# Side-chain swaps in a nanobody against a Clostridium botulinum head-tail connector protein

The target was the head-tail connector protein of Clostridium botulinum, or possibly one domain of it.

Target sequence: MAKILTNIEEVKDFINAQYEDDKTITRLIEVAEMYLYNATGIEYDSSNKAAALYCEVLVSDLYDNRVLMDSNKTTVSNKVRFTLQSILLQLKLGGE

Starting nanobody, numbered sequentially like the target: QVQLQESGGGLVQAGGSLRLSCAVSGSPFRFAIMGWYRQAPGKQREFVASIGSSGLIDYRDSVKGRFTISRDNAKNTVYLQMNSLKPEDTAVYYCNAIIYPYVEDLGEKNYWGQGTQVTVSS

Predicted complex (target, then binder):
């Protein structure tokens, strides 16, 4: 079970992917939660809003770029990268 | 260093069962996407089954209903229970882990075991 983004329909609404298959979105959620854990060493849950925002933003970016991921290279836009770094700093400073 | 070690292969009669295990070290196992692939002589390696951190499971159509993938996060181990084995299931079975490392390398990393032989005789 996903630990941070626990409501798949809310995730689909956030990223405007209401027609998308549940398995596709679930995989992106798993990837986003793995990235956050690898960045912080902390297992968050759905009560941490900054962790939820981190994962939602990352899922959105991965979803938008899914067609371009047919190579081993993943490109995160500069805007998204800056946003993720800002959220990550808040999580590290907050000690949550 | 991520290391994967398969076990449980062997020789079995058609209709029989085997349980493969794959122990993982050197990485946070519970977040990895774990999988099994197989390769018969002279053929390309093919997908068999996968299990994600949320419990999302996929199977190759030809093994659905006969094979069951599972994971035990406490033991850092993924399993493949293979029932109703057929000679066509004969192959070297490989454990696979997909890991997404943090930040500057946003691409996935694939790790493979050395494989375990499964031979199904008629």
């Amino acid at each position: 079970m996903a630990k941070i983004l626990t409501n798949i329909e809310e995730v689909k609404d956030f990223i405007n992917a209401q027609y998308e298959d549940d398995k596709t979105i679930t995989r992106l959620i798993e990837v986003a939660e793995m990235y956050l854990y690898n960045a912080t060493g902390i297992e968050y849950d759905s009560s941490n809003k900054a962790a939820a925002l981190y994962c939602e933003v990352l899922v959105s970016d991965l979803y938008d770029n899914r067609v371009l991921m047919d190579s081993n290279k993943t490109t995160v836009s500069n805007k998204v990268r800056f946003t993720l770094q800002s959220i990550l700093l808040q999580l590290k400073l907050g000690g949550e | 260093q991520v290391q994967l070690q398969e076990s449980g292969g062997g020789l079995v009669q058609a209709g029989g069962s085997l349980r493969l295990s794959c122990a993982v070290s050197g990485s946070p196992f519970r977040f990895a996407i774990m999988g099994w692939y197989r390769q018969a002589p002279g053929k390309q390696r093919e997908f068999v089954a996968s299990i994600g951190s949320s419990g999302l499971i996929d199977y190759r159509d030809s093994v659905k209903g006969r094979f069951t993938i599972s994971r035990d996060n406490a033991k850092n181990t993924v399993y493949l229970q293979m029932n109703s084995l057929k000679p066509e299931d004969t192959a070297v079975y490989y454990c696979n882990a997909i890991i997404y490392p943090y930040v500057e390398d946003l691409g996935e990393k694939n790790y493979w075991g050395q494989g375990t032989q499964v031979t199904v005789s008629s």

All structures and binding outcomes were computed, and none was tested by experiment.

## 1. S53T and G107D

The first design combined S53T in the nanobody's CDR2 with G107D in CDR3, and it scored below the starting sequence, which remained the reference. S53 had only grazed the target's M1 and E30, while G107 lay lightly against Y35, N72 and T74. The variant could not be placed on the target with confidence. Both swaps added bulk, and aspartate also brought a charge and a less flexible backbone, but their effects could not be separated.

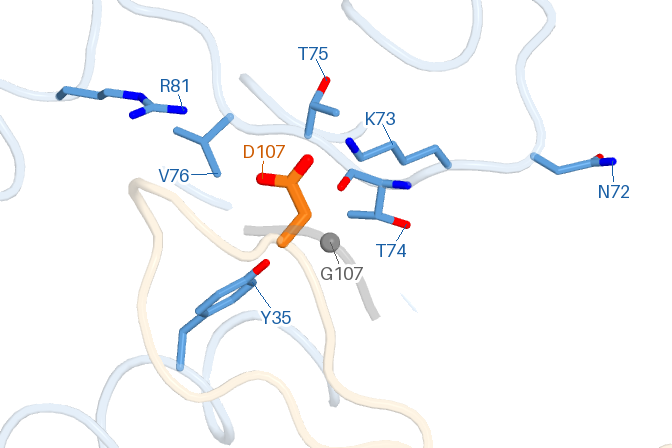
G107D near the target's Y35, N72 and T74, with the old side chain in gray, the new one in orange and target residues in blue. Here and below, any dashes link polar atoms that lie close in one sampled model; the text counts only contacts that most of the models share.

## 2. G55L

Computed binding went down with G55L in CDR2, and the swap was dropped. The glycine had made only marginal contact with the target's M1 and E30, and the leucine design had no reliable binding geometry. Such slight contacts did not explain the loss. Glycine may have allowed a loop conformation that leucine disfavored.

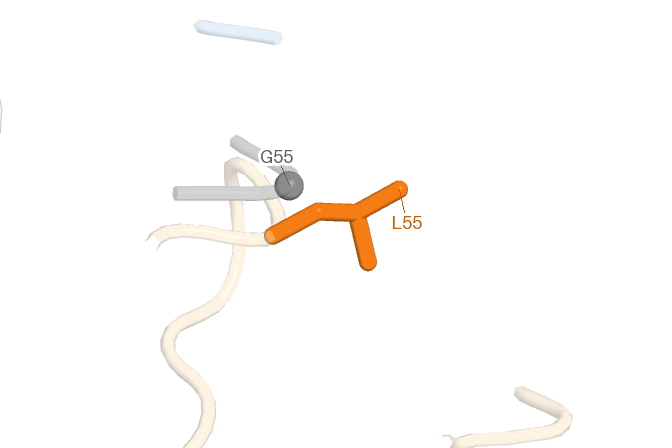
The G55L swap, with no target residue close enough to be drawn.

## 3. F31N

F31N in CDR1 gave a poorer predicted binder than the reference. The phenylalanine had rested against the target's M34, Y37 and E43, whereas the asparagine design yielded no trustworthy complex. A small polar amide probably could not cover the methionine and tyrosine surfaces as the ring had, and F31 was kept.

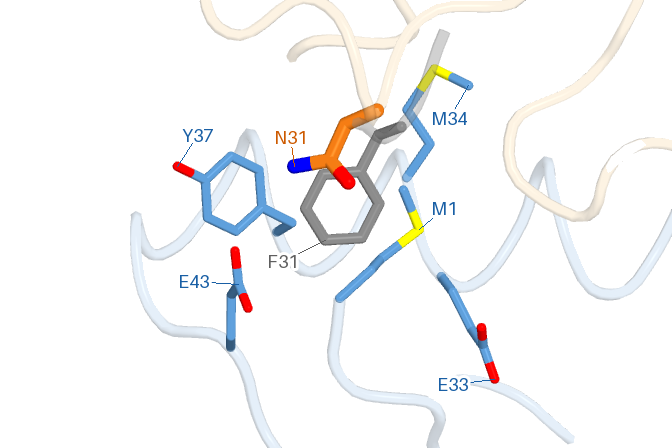
F31N beside the target's M34, Y37 and E43.

## 4. D105N

Predicted binding was essentially unchanged by D105N in CDR3. The aspartate had just brushed the target's Y35, and the asparagine made no persistent contact. Elsewhere, binder D58 gained a salt bridge with target R27, and binder N110 a hydrogen bond to target N72, without a net benefit. The charge at position 105 seemed dispensable in this setting, and the reference stayed as it was.

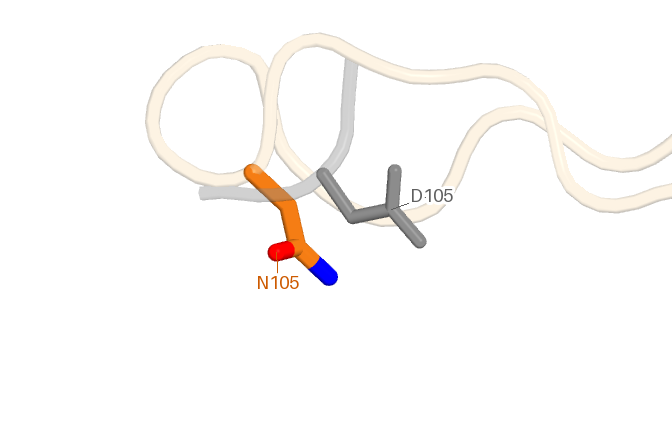
The D105N swap, with no target residue near enough to appear.

## 5. Y100K and Y102F

With Y100K and Y102F together in CDR3, the design scored below the reference, and neither swap was retained. Y100 had packed against the target's V31, M34 and Y35 and formed a hydrogen bond with N38 that involved the backbone. Y102 had scarcely reached Y35. The variant's position on the target was uncertain. Putting a charged lysine on a largely nonpolar patch was the likelier cause, although removal of the Y102 hydroxyl could also have contributed.

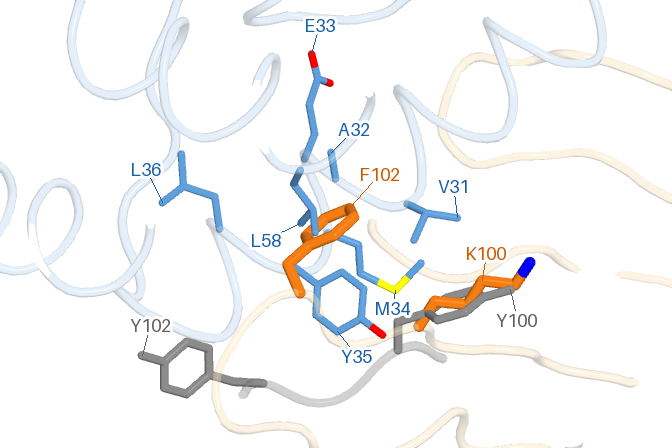
Y100K and Y102F laid onto the earlier design's pose, with target residues including V31, M34 and Y35.

## 6. S54Y

S54Y in CDR2 reduced predicted binding and was discarded. The serine had fitted against the target's M1 and E30, pairing backbone to backbone with M1 and hydrogen bonding to E30 through both backbone and side chain. No dependable arrangement emerged for the tyrosine design. Tyrosine also carries a hydroxyl, but at the end of a large ring, which probably could not reproduce this close polar fit.

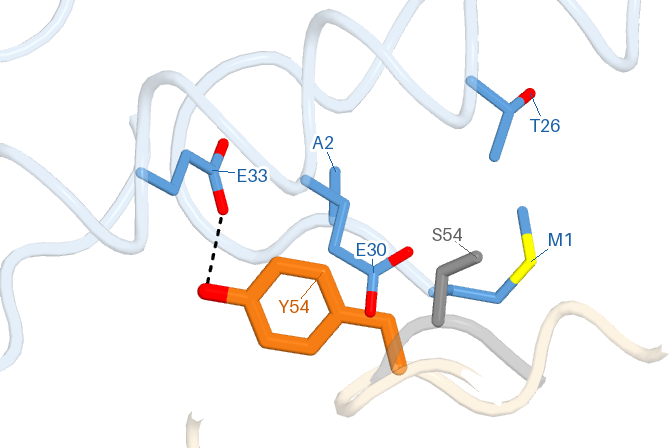
S54Y near the target's M1, T26 and E30.

## 7. L106F and E108R

Computed binding went up when L106F and E108R were introduced in CDR3, and this design became the reference. L106 had packed against the target's Y35, T74 and V76, with a backbone hydrogen bond to Y35. F106 kept the packing on Y35 and V76, reached L58, R81 and L84, and paired its backbone with that of T74. E108 had lacked a stable contact, whereas R108 lay against target K73.

Elsewhere in the binder, G107 took over the backbone hydrogen bond to Y35 and D105 formed a salt bridge with target R81, while S54 lost its contacts with target M1. The larger ring plausibly filled a mostly hydrophobic site more completely, but the gain could be credited only to the pair.

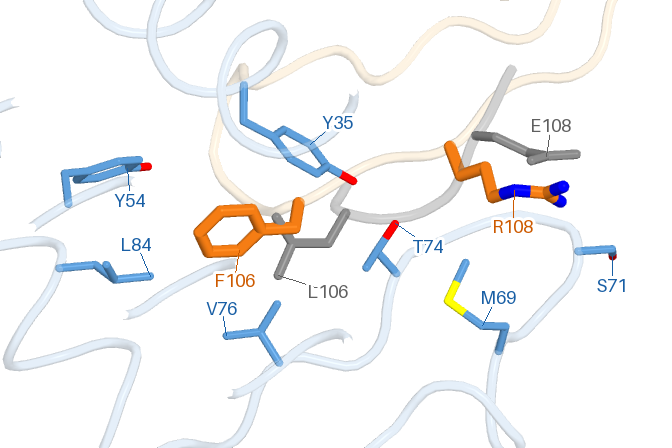
L106F and E108R with target residues including Y35, T74, V76 and L84.

## 8. D105E

The design carrying D105E scored about level with the new reference and was not adopted. The longer glutamate gave up the salt bridge with target R81 and only skimmed T74 and R81. Binder F106 also lost its packing on the target's Y35, L58 and V76. Meanwhile, binder S54 recovered its contacts with target M1, and binder R30 came close to the like-charged target K3. These changes may have offset one another. As with asparagine, position 105 appeared tolerant.

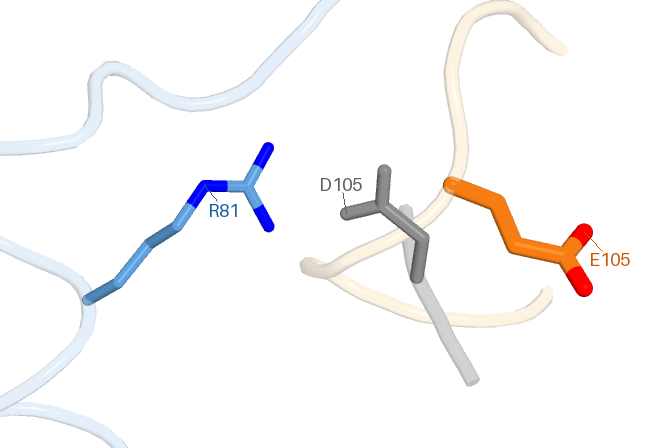
D105E beside the target's R81.

## 9. I33D

I33D in CDR1 made a far poorer predicted binder, so the isoleucine stayed. I33 had packed against the target's R27, and the aspartate design had no credible docked structure. An acid might seem a natural partner for arginine, but much of an arginine side chain offers surface for nonpolar packing. Aspartate probably sacrificed that packing while bringing a negative charge near target E30.

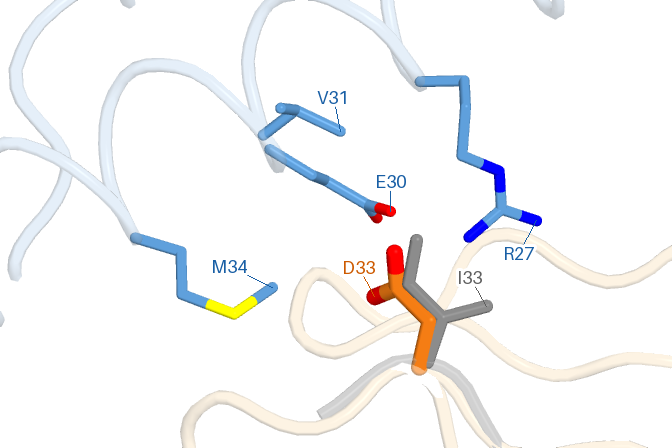
I33D laid onto the earlier design's pose, near the target's R27, E30, V31 and M34.

## 10. A32L

Predicted binding was improved by A32L in CDR1, which joined L106F and E108R in the reference. Alanine and leucine alike made only glancing contact with the target's M34, so direct contacts did not account for the gain. The neighboring I33 now packed against M34, binder S54 regained its backbone hydrogen bond with target M1, and binder R30 approached the like-charged target K3. Leucine may have acted indirectly, by adjusting how CDR1 sat on the target.

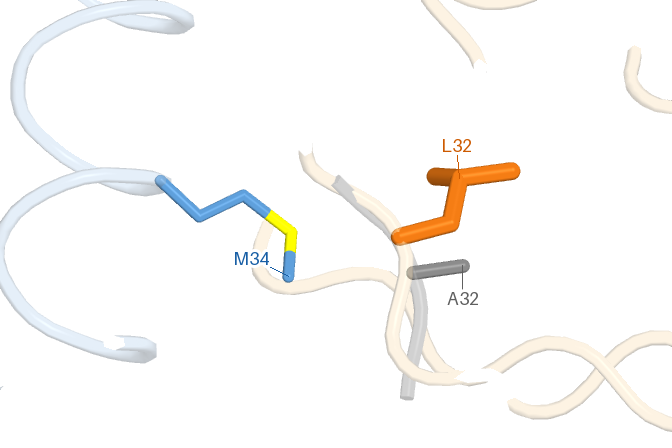
A32L beside the target's M34.

## 11. Y100S

Y100S in CDR3 sent computed binding sharply down and was rejected. Tyrosine had covered the target's V31, M34 and Y35 and supplied the backbone hydrogen bond with N38, but the serine design could not be positioned reliably. Serine preserved a hydroxyl while removing the ring. Together with the earlier lysine design, this suggested that the patch needed broad nonpolar coverage.

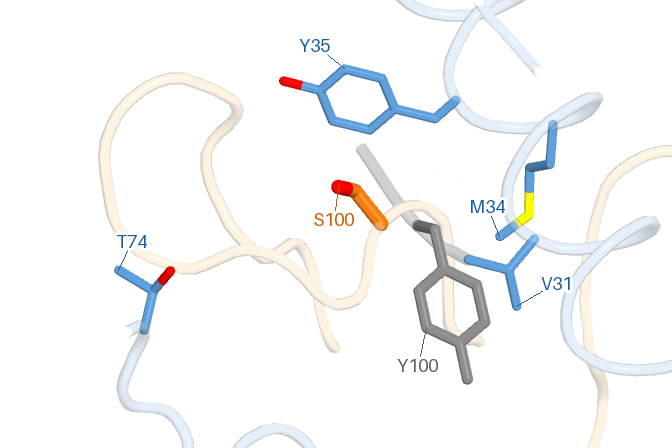
Y100S with the target's V31, M34, Y35 and T74.

## 12. L56I and I98S

Combining L56I in CDR2 with I98S in CDR3 produced a design that scored far below the reference, and both swaps were left behind. L56 had packed along the target's K23, T26 and R27, while I98 had hardly met M34. The modelled complex became too uncertain to interpret. Isoleucine branches nearer the backbone than leucine and may have fitted poorly, or serine may have removed hydrophobic support for CDR3. Neither swap was tested alone.

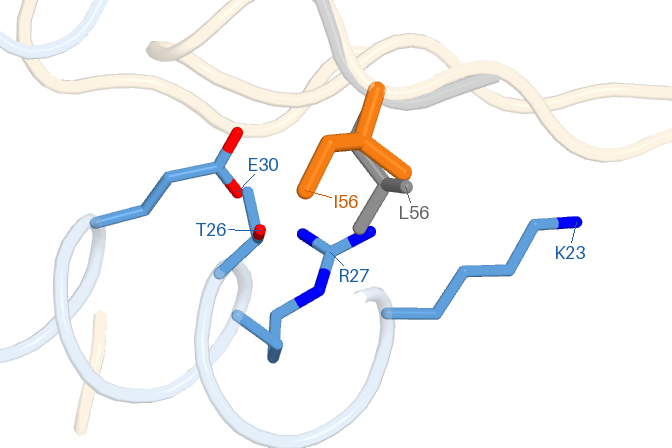
L56I laid onto the earlier design's pose, beside the target's K23, T26, R27 and E30.

## 13. Y100L

Predicted binding was greatly reduced by Y100L, and the reference kept its tyrosine. In place of the packing on target V31, M34 and Y35 and the bond with N38, there was no convincing complex. Leucine is hydrophobic, so nonpolar character alone seemed insufficient. Lysine, serine and leucine all lack the broad, flat ring of tyrosine, which made its size and shape a reasonable common explanation.

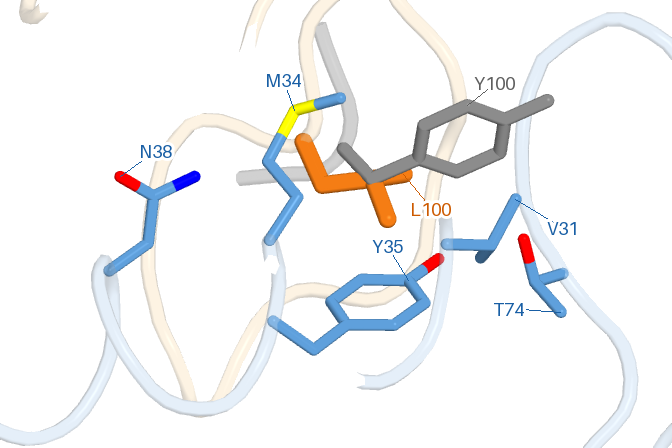
Y100L among the target's V31, M34, Y35 and N38.

## 14. P101I

P101I in CDR3 yielded a better predicted binder and was carried forward into the reference. Proline had only fleeting contact with the target's Y35 and N38, whereas isoleucine packed against N38. The gain came even though binder Y102 lost its packing on target A39, and binder R108 its packing on target K73. The branched side chain probably reached the target better, and removing the proline constraint may also have let the loop settle.

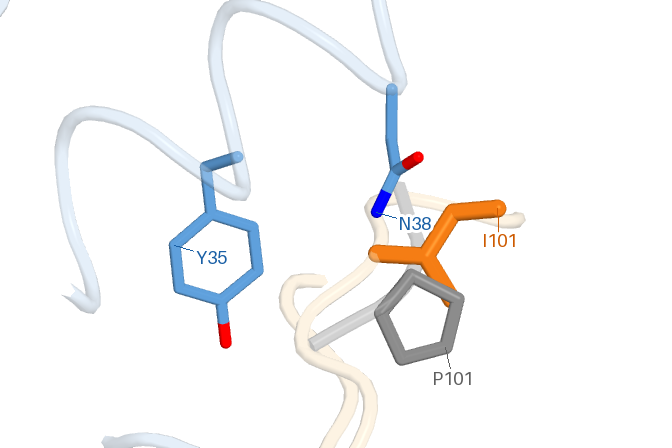
P101I beside the target's Y35 and N38.

## 15. G52S and F106L

Computed binding went down steeply with G52S in CDR2 and the reversion F106L in CDR3, leaving the reference in place. G52 had sat at the edge of contact with the target's R27 and E30. F106 had packed against Y35, L58, V76 and R81 and paired its backbone with T74. The variant had no well-defined placement. Losing the ring may have mattered, but leucine had supported a modelled complex in the starting design, so crowding by the new serine was also plausible.

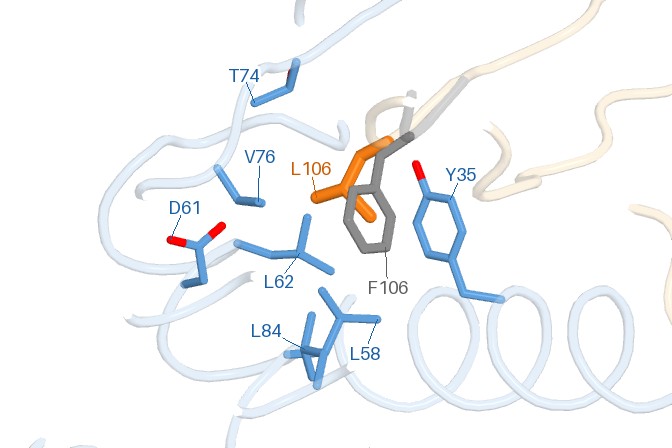
F106L with target residues including Y35, L58, T74 and V76.

## 16. R108W

The R108W design scored far below the reference and was set aside. Arginine at this CDR3 position had hydrogen bonded to the backbone of target S71 and paired backbone to backbone with N72. Tryptophan instead packed against S71, N72 and K73, and binder F106 lost its packing on target R81. The added packing apparently did not compensate for the missing hydrogen bonds. This polar loop seemed better served by a long, flexible hydrogen-bond donor than by a bulky ring.

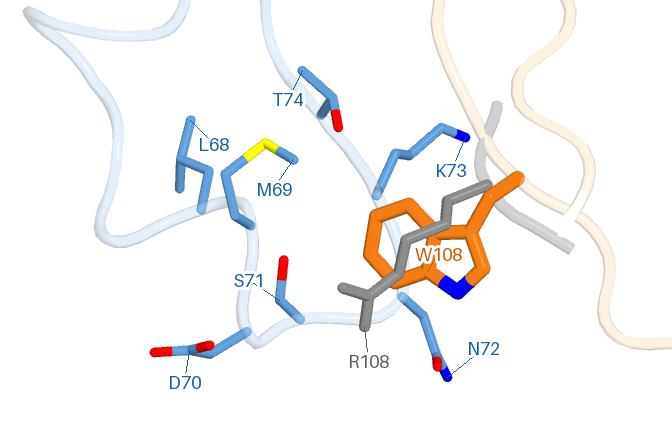
R108W beside the target's S71, N72 and K73.

## The final design and the target's preferences

The best design was the fourteenth, which carried A32L, P101I, L106F and E108R. It was a far better predicted binder than the starting nanobody, although its modelled interface was only moderately confident.

Final sequence: QVQLQESGGGLVQAGGSLRLSCAVSGSPFRFLIMGWYRQAPGKQREFVASIGSSGLIDYRDSVKGRFTISRDNAKNTVYLQMNSLKPEDTAVYYCNAIIYIYVEDFGRKNYWGQGTQVTVSS

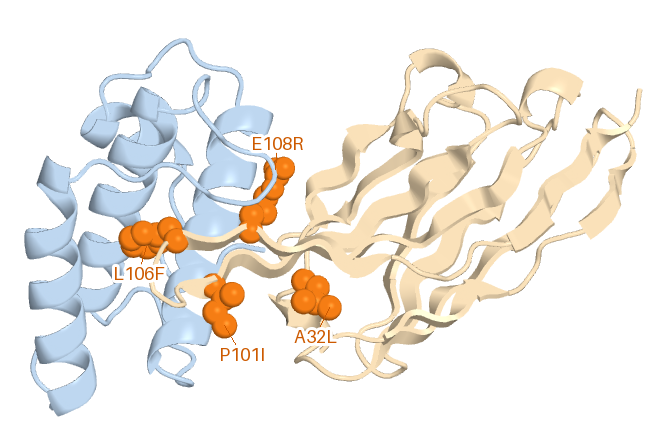
The whole final complex, with the target in pale blue, the binder in pale orange and the side chains that differ from the start as orange spheres.

The predictions favored aromatic coverage of the target's helical surface. Binder Y100 lay on V31, M34 and Y35, and F31 on Y37 and E43. F106 extended the coverage to L58, V76 and R81, although its contribution was never isolated. Aliphatic residues suited the surrounding positions, with I33 on target R27 and M34, L56 along K23, T26 and R27, and I101 on N38. Leucine was preferred to alanine at binder position 32, apparently for an indirect reason.

Polar contacts framed this packing. The models favored a small hydrogen-bonding residue at binder position 54, facing target M1 and E30, and arginine at 108, facing the backbone of S71 and N72. Salt bridges joined binder R30 to target E43, D58 to K23 and D105 to R81, though position 105 tolerated conservative swaps.

The predictions argued against non-aromatic replacements at binder positions 31 and 100, an acid at 33, bulky residues at 54 and 55, and tryptophan at 108. Replacing G52 or G107, or altering S53, L56, I98 or Y102, also warranted caution, but the evidence there came only from paired swaps.